# Shaping a nanobody against a Treponema YopX domain protein

How do you grip a surface where greasy side chains lie among charged ones? Burying hydrocarbon pays, but stripping water from a charge is costly unless a partner replaces it. That is the problem posed by our target, a YopX protein domain-containing protein from Treponema.

Here is the target: MKNFKQYQYRRIMTKENKVADGDYKIEDSVTIRVKNGFLNDTTDEEGNLLPAIETTDGTHIEHWKNGVLHCDNEPAVIDHIDNYEEWWHNGLQVPSKK

And here is our starting nanobody: QWQLVESGGGLVQAGGSLRLSCTASGFESRVYEMGWYRQTAGNEREWVAFIDRFRLAEYADSVKGRFTISRDNAKNTVYLQMNSLKPEDTAVYYCAAAVLRGGPISDVYDYWGQGTPVTVSS

Here is the predicted structure of the unmutated complex.
């Protein structure tokens, strides 16, 4: 049996289980954002983009659209610790545009 | 064809250490979480530790403080450092990967390696 945080986290990452909209903080280290029942990028009151997943220390960022990885002109996954990027369009991994 | 390739198992005396490795390759979809389960004869597979791609790690109570999980996202590799080993840690250790499929419906699928045996002698 998986622990509660791991199970809840997987539910947020999939479309099979609807999750209430809002920002979720896990162990004060990761913020996960849900909009329209999906993992989603959102915007703040000033119109600035808020990633669907970001670590508090800023070392890992993920962009999601309606429950799938997506970013138009930037990497959808950015990891500054391992110097690592993934490029995704509408849930499909694509080659780097850099 | 996807693969989970484990290494690092073996025989060690109680109080000793082992380091397990597992590399994921050939997956068409994003490997999201990686970790370890273990199984002794006649028992169900027991969760040991998992780590996600942003390095949030969780451990079973029985291994906290003794085992450390880490990962290298560029290599799709997870490591389990096992210290202060006890005879009750004797098991076959299975690498596990949770894969998040992209597309209109995102699903999480669990995949398993073949297992690497660890024997801790008293």
């Amino acid at each position: 049996m998986k622990n509660f945080k791991q199970y809840q986290y997987r539910r947020i990452m999939t479309k099979e289980n609807k999750v209430a909209d809002g920002d979720y903080k896990i162990e004060d280290s990761v913020t996960i954002r849900v909009k329209n029942g999906f993992l989603n990028d959102t915007t703040d009151e000033e119109g600035n983009l808020l990633p669907a997943i970001e670590t508090t220390d800023g070392t890992h960022i993920e962009h999601w659209k309606n429950g799938v990885l997506h970013c138009d002109n930037e990497p959808a996954v950015i990891d500054h610790i391992d110097n690592y990027e993934e490029w995704w369009h509408n849930g499909l991994q694509v080659p780097s545009k850099k | 064809q996807w693969q989970l390739v484990e290494s690092g198992g073996g025989l060690v005396q109680a109080g000793g250490s082992l380091r397990l490795s597992c590399t994921a390759s050939g997956f068409e979809s994003r490997v999201y979480e990686m970790g370890w389960y273990r199984q002794t004869a006649g028992n169900e597979r027991e969760w040991v530790a998992f780590i996600d791609r942003f390095r949030l790690a969780e451990y079973a109570d029985s291994v906290k403080g003794r085992f450390t999980i880490s990962r290298d996202n560029a290599k799709n590799t997870v490591y389990l450092q096992m210290n202060s080993l006890k005879p009750e840690d004797t098991a076959v250790y299975y690498c596990a990967a949770a894969v998040l499929r992209g597309g209109p419906i995102s699903d999480v699928y669990d995949y398993w390696g073949q297992g690497t045996p660890v024997t801790v002698s008293s």

Every structure and effect on binding that we discuss comes from computational prediction, not from the bench. Numbering is sequential along each chain, and mutations always belong to the binder, whose binding loops are CDR1, CDR2 and CDR3. Each design is compared with the best so far, the parent sequence.

## Arg53Gly + Arg55Leu + Leu56Arg + Ile105Tyr

In CDR2, Arg53 pairs with target Glu86, Arg55 pairs with target Asp79 and Asp82, and Leu56 rests on target Ile26 and Glu27. Ile105 in CDR3 grazes target Lys15. The predicted binding outlook is strongly negative. No reliable pose emerges, plausibly because both arginines' salt bridges disappear together.

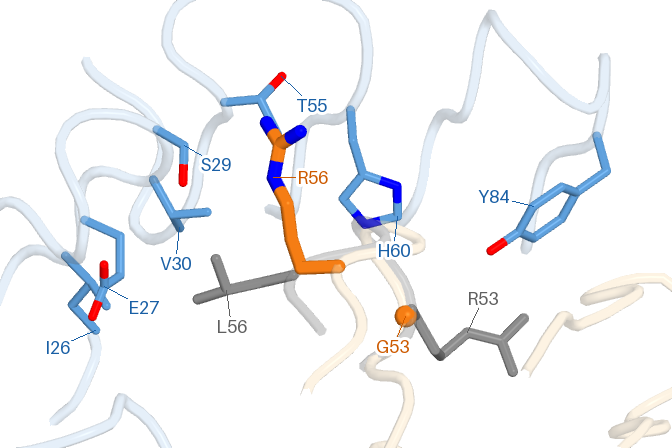
Leu56Arg and Arg53Gly near target Ile26, Glu27 and Tyr84, with old side chains gray, new ones orange and target residues blue. Each close-up shows one of several predicted models, with close polar atoms joined by dashes; the text goes by what most predictions agree on, which may be fewer bonds.

## Phe54His + Leu56Ser + Gly103Ser + Ser106Thr

Phe54, near Leu56, nestles among target Tyr9, Val30, Ile53 and His60. Gly103 brushes target Val68, and Ser106 hydrogen-bonds to target Gly67's backbone. Honestly, this mutant looks like a big step backward in the prediction. Its placement is uncertain; making CDR2's greasy residues polar may be responsible.

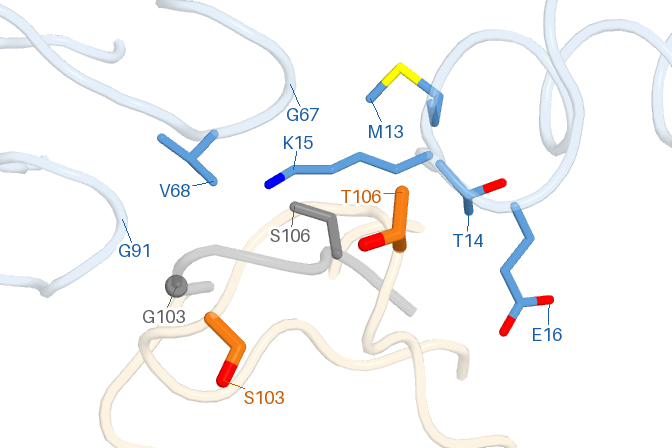
Ser106Thr and Gly103Ser, overlaid on the earlier pose, near target Gly67 and Val68.

## Leu56Lys + Gly102Tyr + Gly103Tyr + Asp110Trp

Leu56 changes again, alongside two largely unengaged CDR3 glycines and Asp110, the partner of target Arg10. Taken alone, this variant may well bind about as tightly as the parent sequence, the model suggests. Lys56 pairs with target Glu27 and Tyr102 meets target Trp64, but the pose shifts and the salt bridges from positions 53 and 110 vanish. Gains probably cancel losses, and we keep the parent.

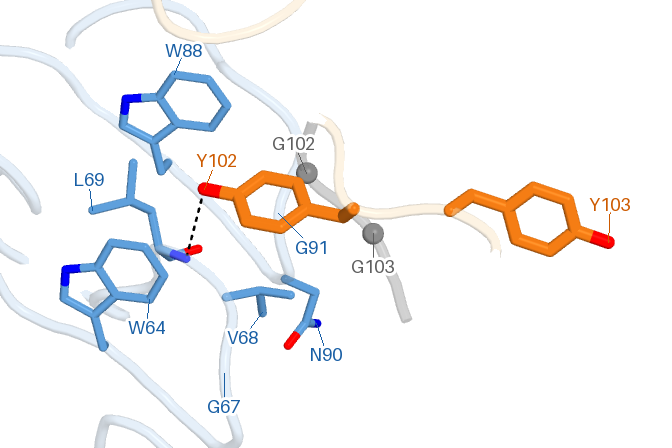
Gly102Tyr and Gly103Tyr near target Trp64, Val68 and Leu69.

## Arg30His + Gly102His

Arg30 in CDR1 bridges target Glu62 and Glu86 while lying against target Leu69 and Trp88. Gly102 has no lasting partner. Judged against the parent sequence, this variant's predicted hold is firmer. His30 keeps the packing without the salt bridges, and His102 reaches target Trp64, Val68 and Gly91. That added surface may outweigh the lost charge pairing. We carry both mutations forward.

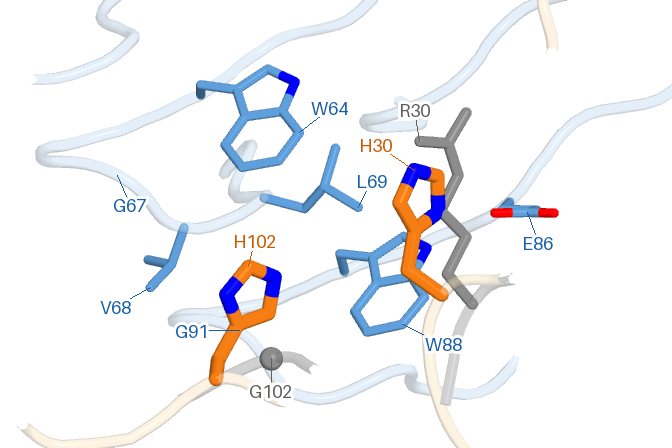
Arg30His and Gly102His near target Trp64, Leu69 and Trp88.

## Arg55Asn + Ile105Thr + Asp107Ala + Asp110Ser

Arg55 holds the target's aspartates and leans on its Ile81, while the three CDR3 residues touch little or nothing. Provided these mutations are present, the hold is predicted to loosen sharply. The model cannot place the binder confidently, and I suspect Arg55Asn, since asparagine lacks arginine's charge and reach.

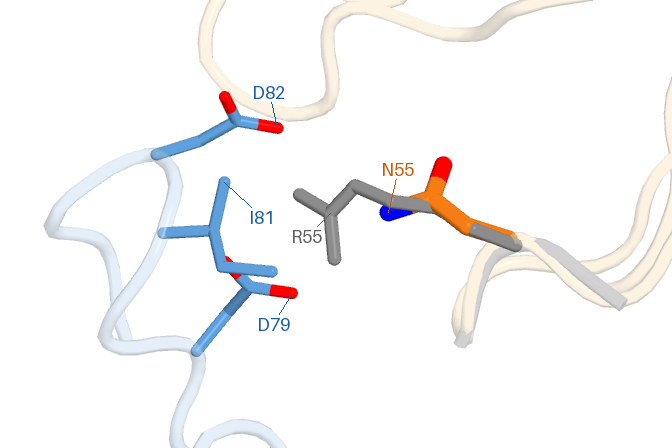
Arg55Asn, overlaid on the earlier pose, near target Asp79, Ile81 and Asp82.

## Glu33Asp + Phe50Glu

Glu33 in CDR1 pairs with target Arg10, which Phe50 in CDR2 only skims. For this variant, we'd expect weaker binding than the parent's. Asp33 keeps the salt bridge and Glu50 grazes target Gln6 and Tyr7, but the binder moves, taking His102 off target Trp64 and Val68. Either the shorter acid or the added charge could drive that movement.

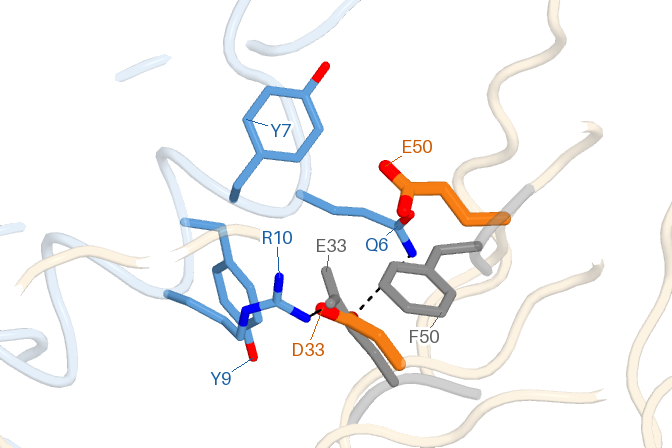
Glu33Asp and Phe50Glu near target Gln6, Tyr7 and Arg10.

## Arg53Glu + Phe54His + Ser106Arg + Val108Ile

Arg53 engages target Tyr84 and Glu86, and Phe54 occupies its hydrophobic patch. Ser106 now makes only glancing contacts, and Val108 rests on target Thr14. The computed binding outlook is strongly negative. We get no dependable pose; an acid facing target Glu86 and a polar ring at 54 are both suspects.

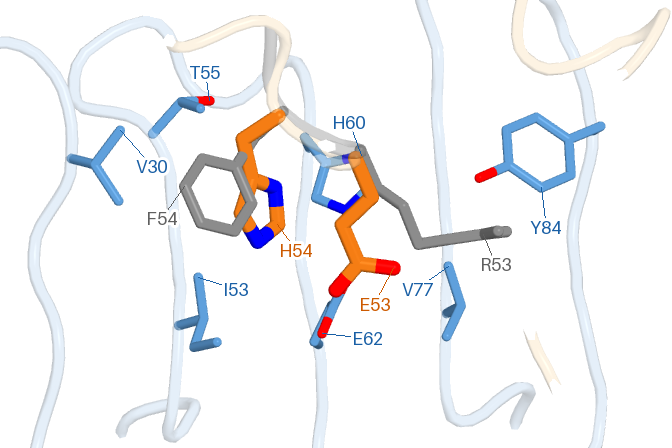
Phe54His and Arg53Glu, overlaid on the earlier pose, near target Val30, His60 and Tyr84.

## Tyr32Asp + Phe54Leu + Arg55Ser + Asp110Glu

Tyr32 in CDR1 lies against target Met13, Asp110 brushes target Arg10, and Phe54 and Arg55 have their usual partners. Honestly, the modelled mutant looks like a step backward. Asp32 and Ser55 find no stable partners, and Leu54 retains only target Val30 and His60. Smaller side chains probably thin the interface in several places.

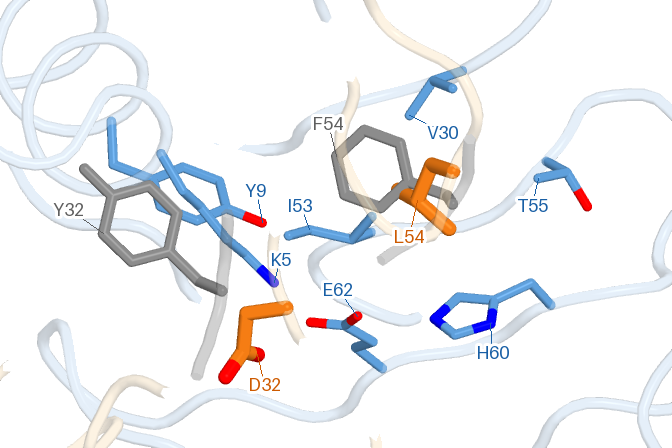
Phe54Leu and Tyr32Asp near target Tyr9, Val30 and His60.

## Glu28Leu + His30Arg + Tyr32Arg + His102Glu

Glu28 is unengaged, while His30, Tyr32 and His102 lay their rings against target residues including Trp88, Met13 and Trp64, respectively. Taken alone, this variant may well bind less tightly than the parent, by the model's estimate. In the shifted pose, Arg30 has no steady partner, Glu102 merely grazes target Asn90, and Arg32 approaches target Arg10. Lost packing and repulsion likely both contribute.

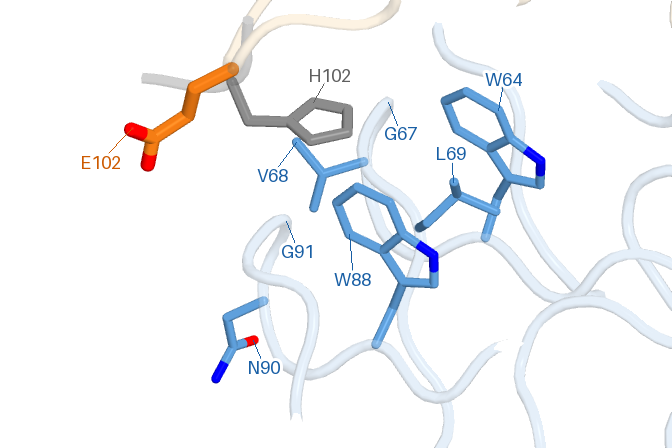
His102Glu near target Trp64, Val68 and Asn90.

## Ser29Val + Asp52Gly + Arg55Leu + Asp110Gln

Asp52 in CDR2 hydrogen-bonds to target Tyr9, Arg55 holds the target's aspartates, and Ser29 and Asp110 are peripheral. Judged against the parent, the predicted hold is far looser. No trustworthy pose appears, perhaps because neither glycine nor leucine can supply those polar interactions.

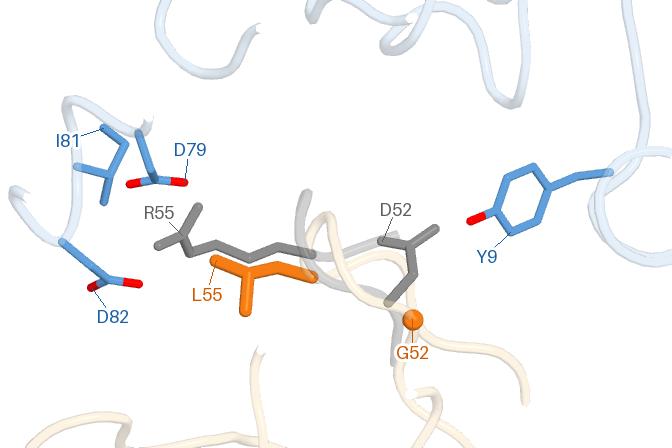
Arg55Leu and Asp52Gly near target Tyr9, Asp79 and Asp82.

## His30Arg + Phe54Val + Ala98Asp + Val108Tyr

His30 rests on target Leu69 and Trp88, and Phe54 fills its patch. In CDR3, Ala98 skims target Arg10 and Val108 meets target Thr14. Provided all four mutations are present, we expect the hold to tighten.

The pose shifts, and Arg30 regains target Glu62 and Glu86. Val54 keeps only target Val30 and His60, while Asp98 and Tyr108 make no lasting contact. The salt bridges may pay for the lost packing, although the previous His30Arg design failed to form them, so context matters. This becomes our parent sequence.

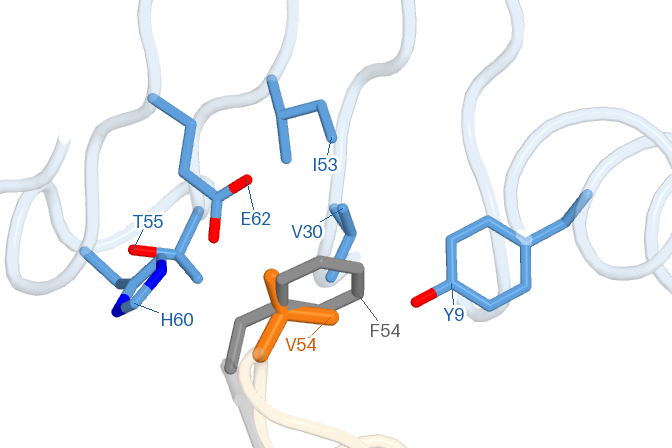
Phe54Val near target Tyr9, Val30, Ile53 and His60.

## Val99Trp + Gly103Glu

In CDR3, Val99 has no steady partner and Gly103 just brushes target Thr14. For this variant, we'd expect weaker binding than the parent's. Neither new residue engages, yet Arg30 swings from the target's glutamates to its Asp79 and Asp82. The local contacts don't explain why.

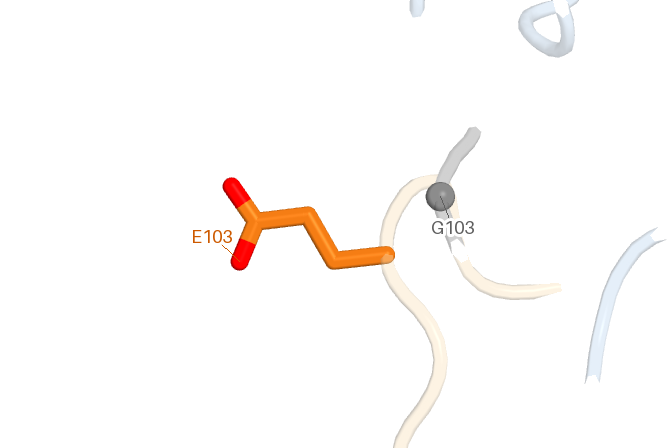
Gly103Glu, with the old binder overlaid on the new pose and no target residue near enough to draw.

## Arg30Leu + Asp52Ser + Leu56Gly + Gly103Tyr

Arg30 bridges the target's glutamates, Asp52 bonds to target Tyr9, and Leu56 covers target Ile26, Glu27 and Val30; Gly103 remains marginal. The predicted binding outlook is strongly negative. The model settles on no pose, plausibly because charge pairing and packing are removed together.

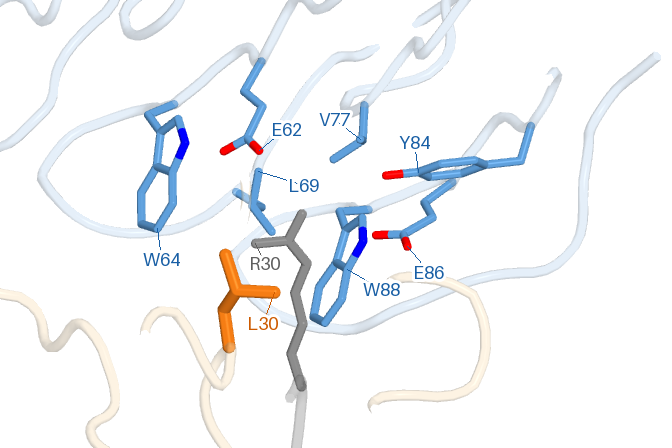
Arg30Leu near target Glu62, Glu86 and Trp88.

## Val54His + Tyr109Gln

Val54 touches target Val30 and His60, while Tyr109 in CDR3 has no stable contact. Honestly, this mutant looks like a large step backward in the model. His54 adds target Ile53, but the binder shifts and Arg30 loses target Glu62, Leu69 and Trp88. A polar ring may suit this greasy patch poorly, though we cannot exclude Tyr109Gln.

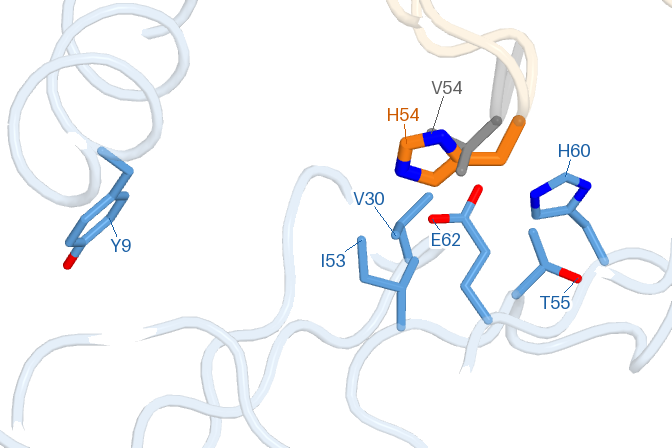
Val54His near target Val30, Ile53 and His60.

## Asp52Thr + Val54Phe + Asp98Ala + Tyr108Gly

Asp52 bonds to target Tyr9, Val54 covers part of its patch, and Asp98 and Tyr108 sit idle. Taken as a whole, this variant may well bind more tightly than the parent, the prediction says.

Phe54 recovers target Tyr9 and Ile53, and Thr52 lies against that same tyrosine. Ala98 skims target Arg10, to which Gly108 makes a backbone hydrogen bond. The binder's Glu33 also gains hydrogen bonds to target Gln6 and Tyr9. Fuller packing and a closer fit to the helix probably cooperate, and we keep all four mutations.

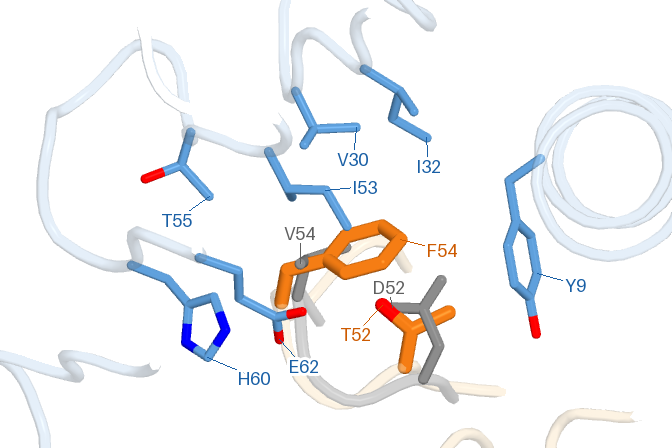
Val54Phe and Asp52Thr near target Tyr9, Val30 and Ile53.

## Glu33Met + Gly103Asn

Glu33 now ties together target Gln6, Tyr9 and Arg10, while Gly103 grazes target Thr14. Judged against the parent, the computed hold is far looser. Met33 merely leans on target Arg10, Asn103 is unengaged, and Arg30 leaves the target's glutamates. Losing the carboxylate is a likely cause, although Arg30 also moved in the design containing Gly103Glu.

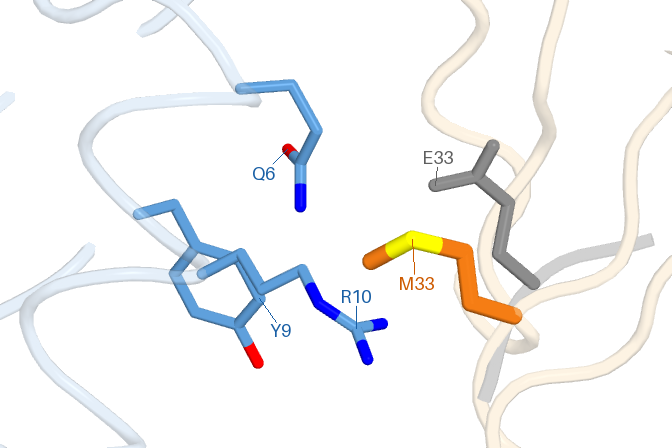
Glu33Met near target Gln6, Tyr9 and Arg10.

## Phe54Leu + Arg55Glu + Leu56Thr + Tyr109Lys

Phe54 and Arg55 hold their familiar sites, Leu56 meets target Lys5, Tyr9 and Ile26, and Tyr109 hydrogen-bonds to target Gln6. Provided these mutations are present, the modelled hold loosens drastically. With no credible pose, we can only infer that Glu55 repels the target's aspartates while its neighbours lose packing.

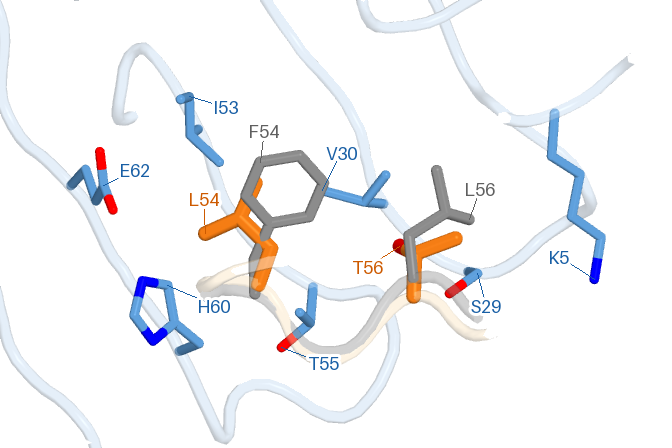
Phe54Leu and Leu56Thr, overlaid on the earlier pose, near target Lys5, Val30 and His60.

## What this target wants

The best design overall comes from Asp52Thr + Val54Phe + Asp98Ala + Tyr108Gly. Its net change from the start is Asp52Thr + Gly102His + Val108Gly, and it is predicted to bind far better, with a confidently modelled interface.

Here is its sequence: QWQLVESGGGLVQAGGSLRLSCTASGFESRVYEMGWYRQTAGNEREWVAFITRFRLAEYADSVKGRFTISRDNAKNTVYLQMNSLKPEDTAVYYCAAAVLRHGPISDGYDYWGQGTPVTVSS

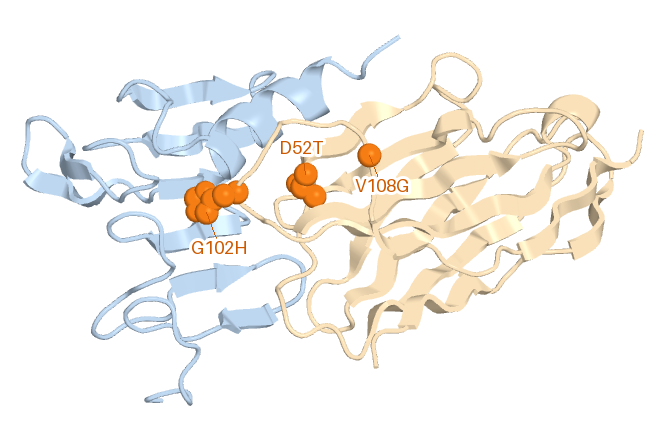
The final complex, with the target pale blue, the binder pale orange and side chains differing from the start as orange spheres.

The predictions favor a hydrophobic centre surrounded by matched charges. At the centre, the binder's Phe54 covers target Tyr9, Val30, Ile53 and His60, flanked by Thr52 and Leu56. Valine at 54 can be tolerated, but every design with histidine there fares far worse.

Around it, they favor Arg55 facing target Asp79 and Asp82, Arg53 facing target Glu86, and Glu33 against target Gln6, Tyr9 and Arg10. Position 30 accepts histidine or arginine against target Leu69 and Trp88, with arginine also able to reach the glutamates. In CDR3, His102 and Gly108 accompany gains, though neither is tested alone.

Since mutations always come in groups, individual credit remains an inference. Still, the predictions advise against removing the arginines at 53 and 55, shortening or neutralizing Glu33, putting a charge at 32, or shrinking Leu56.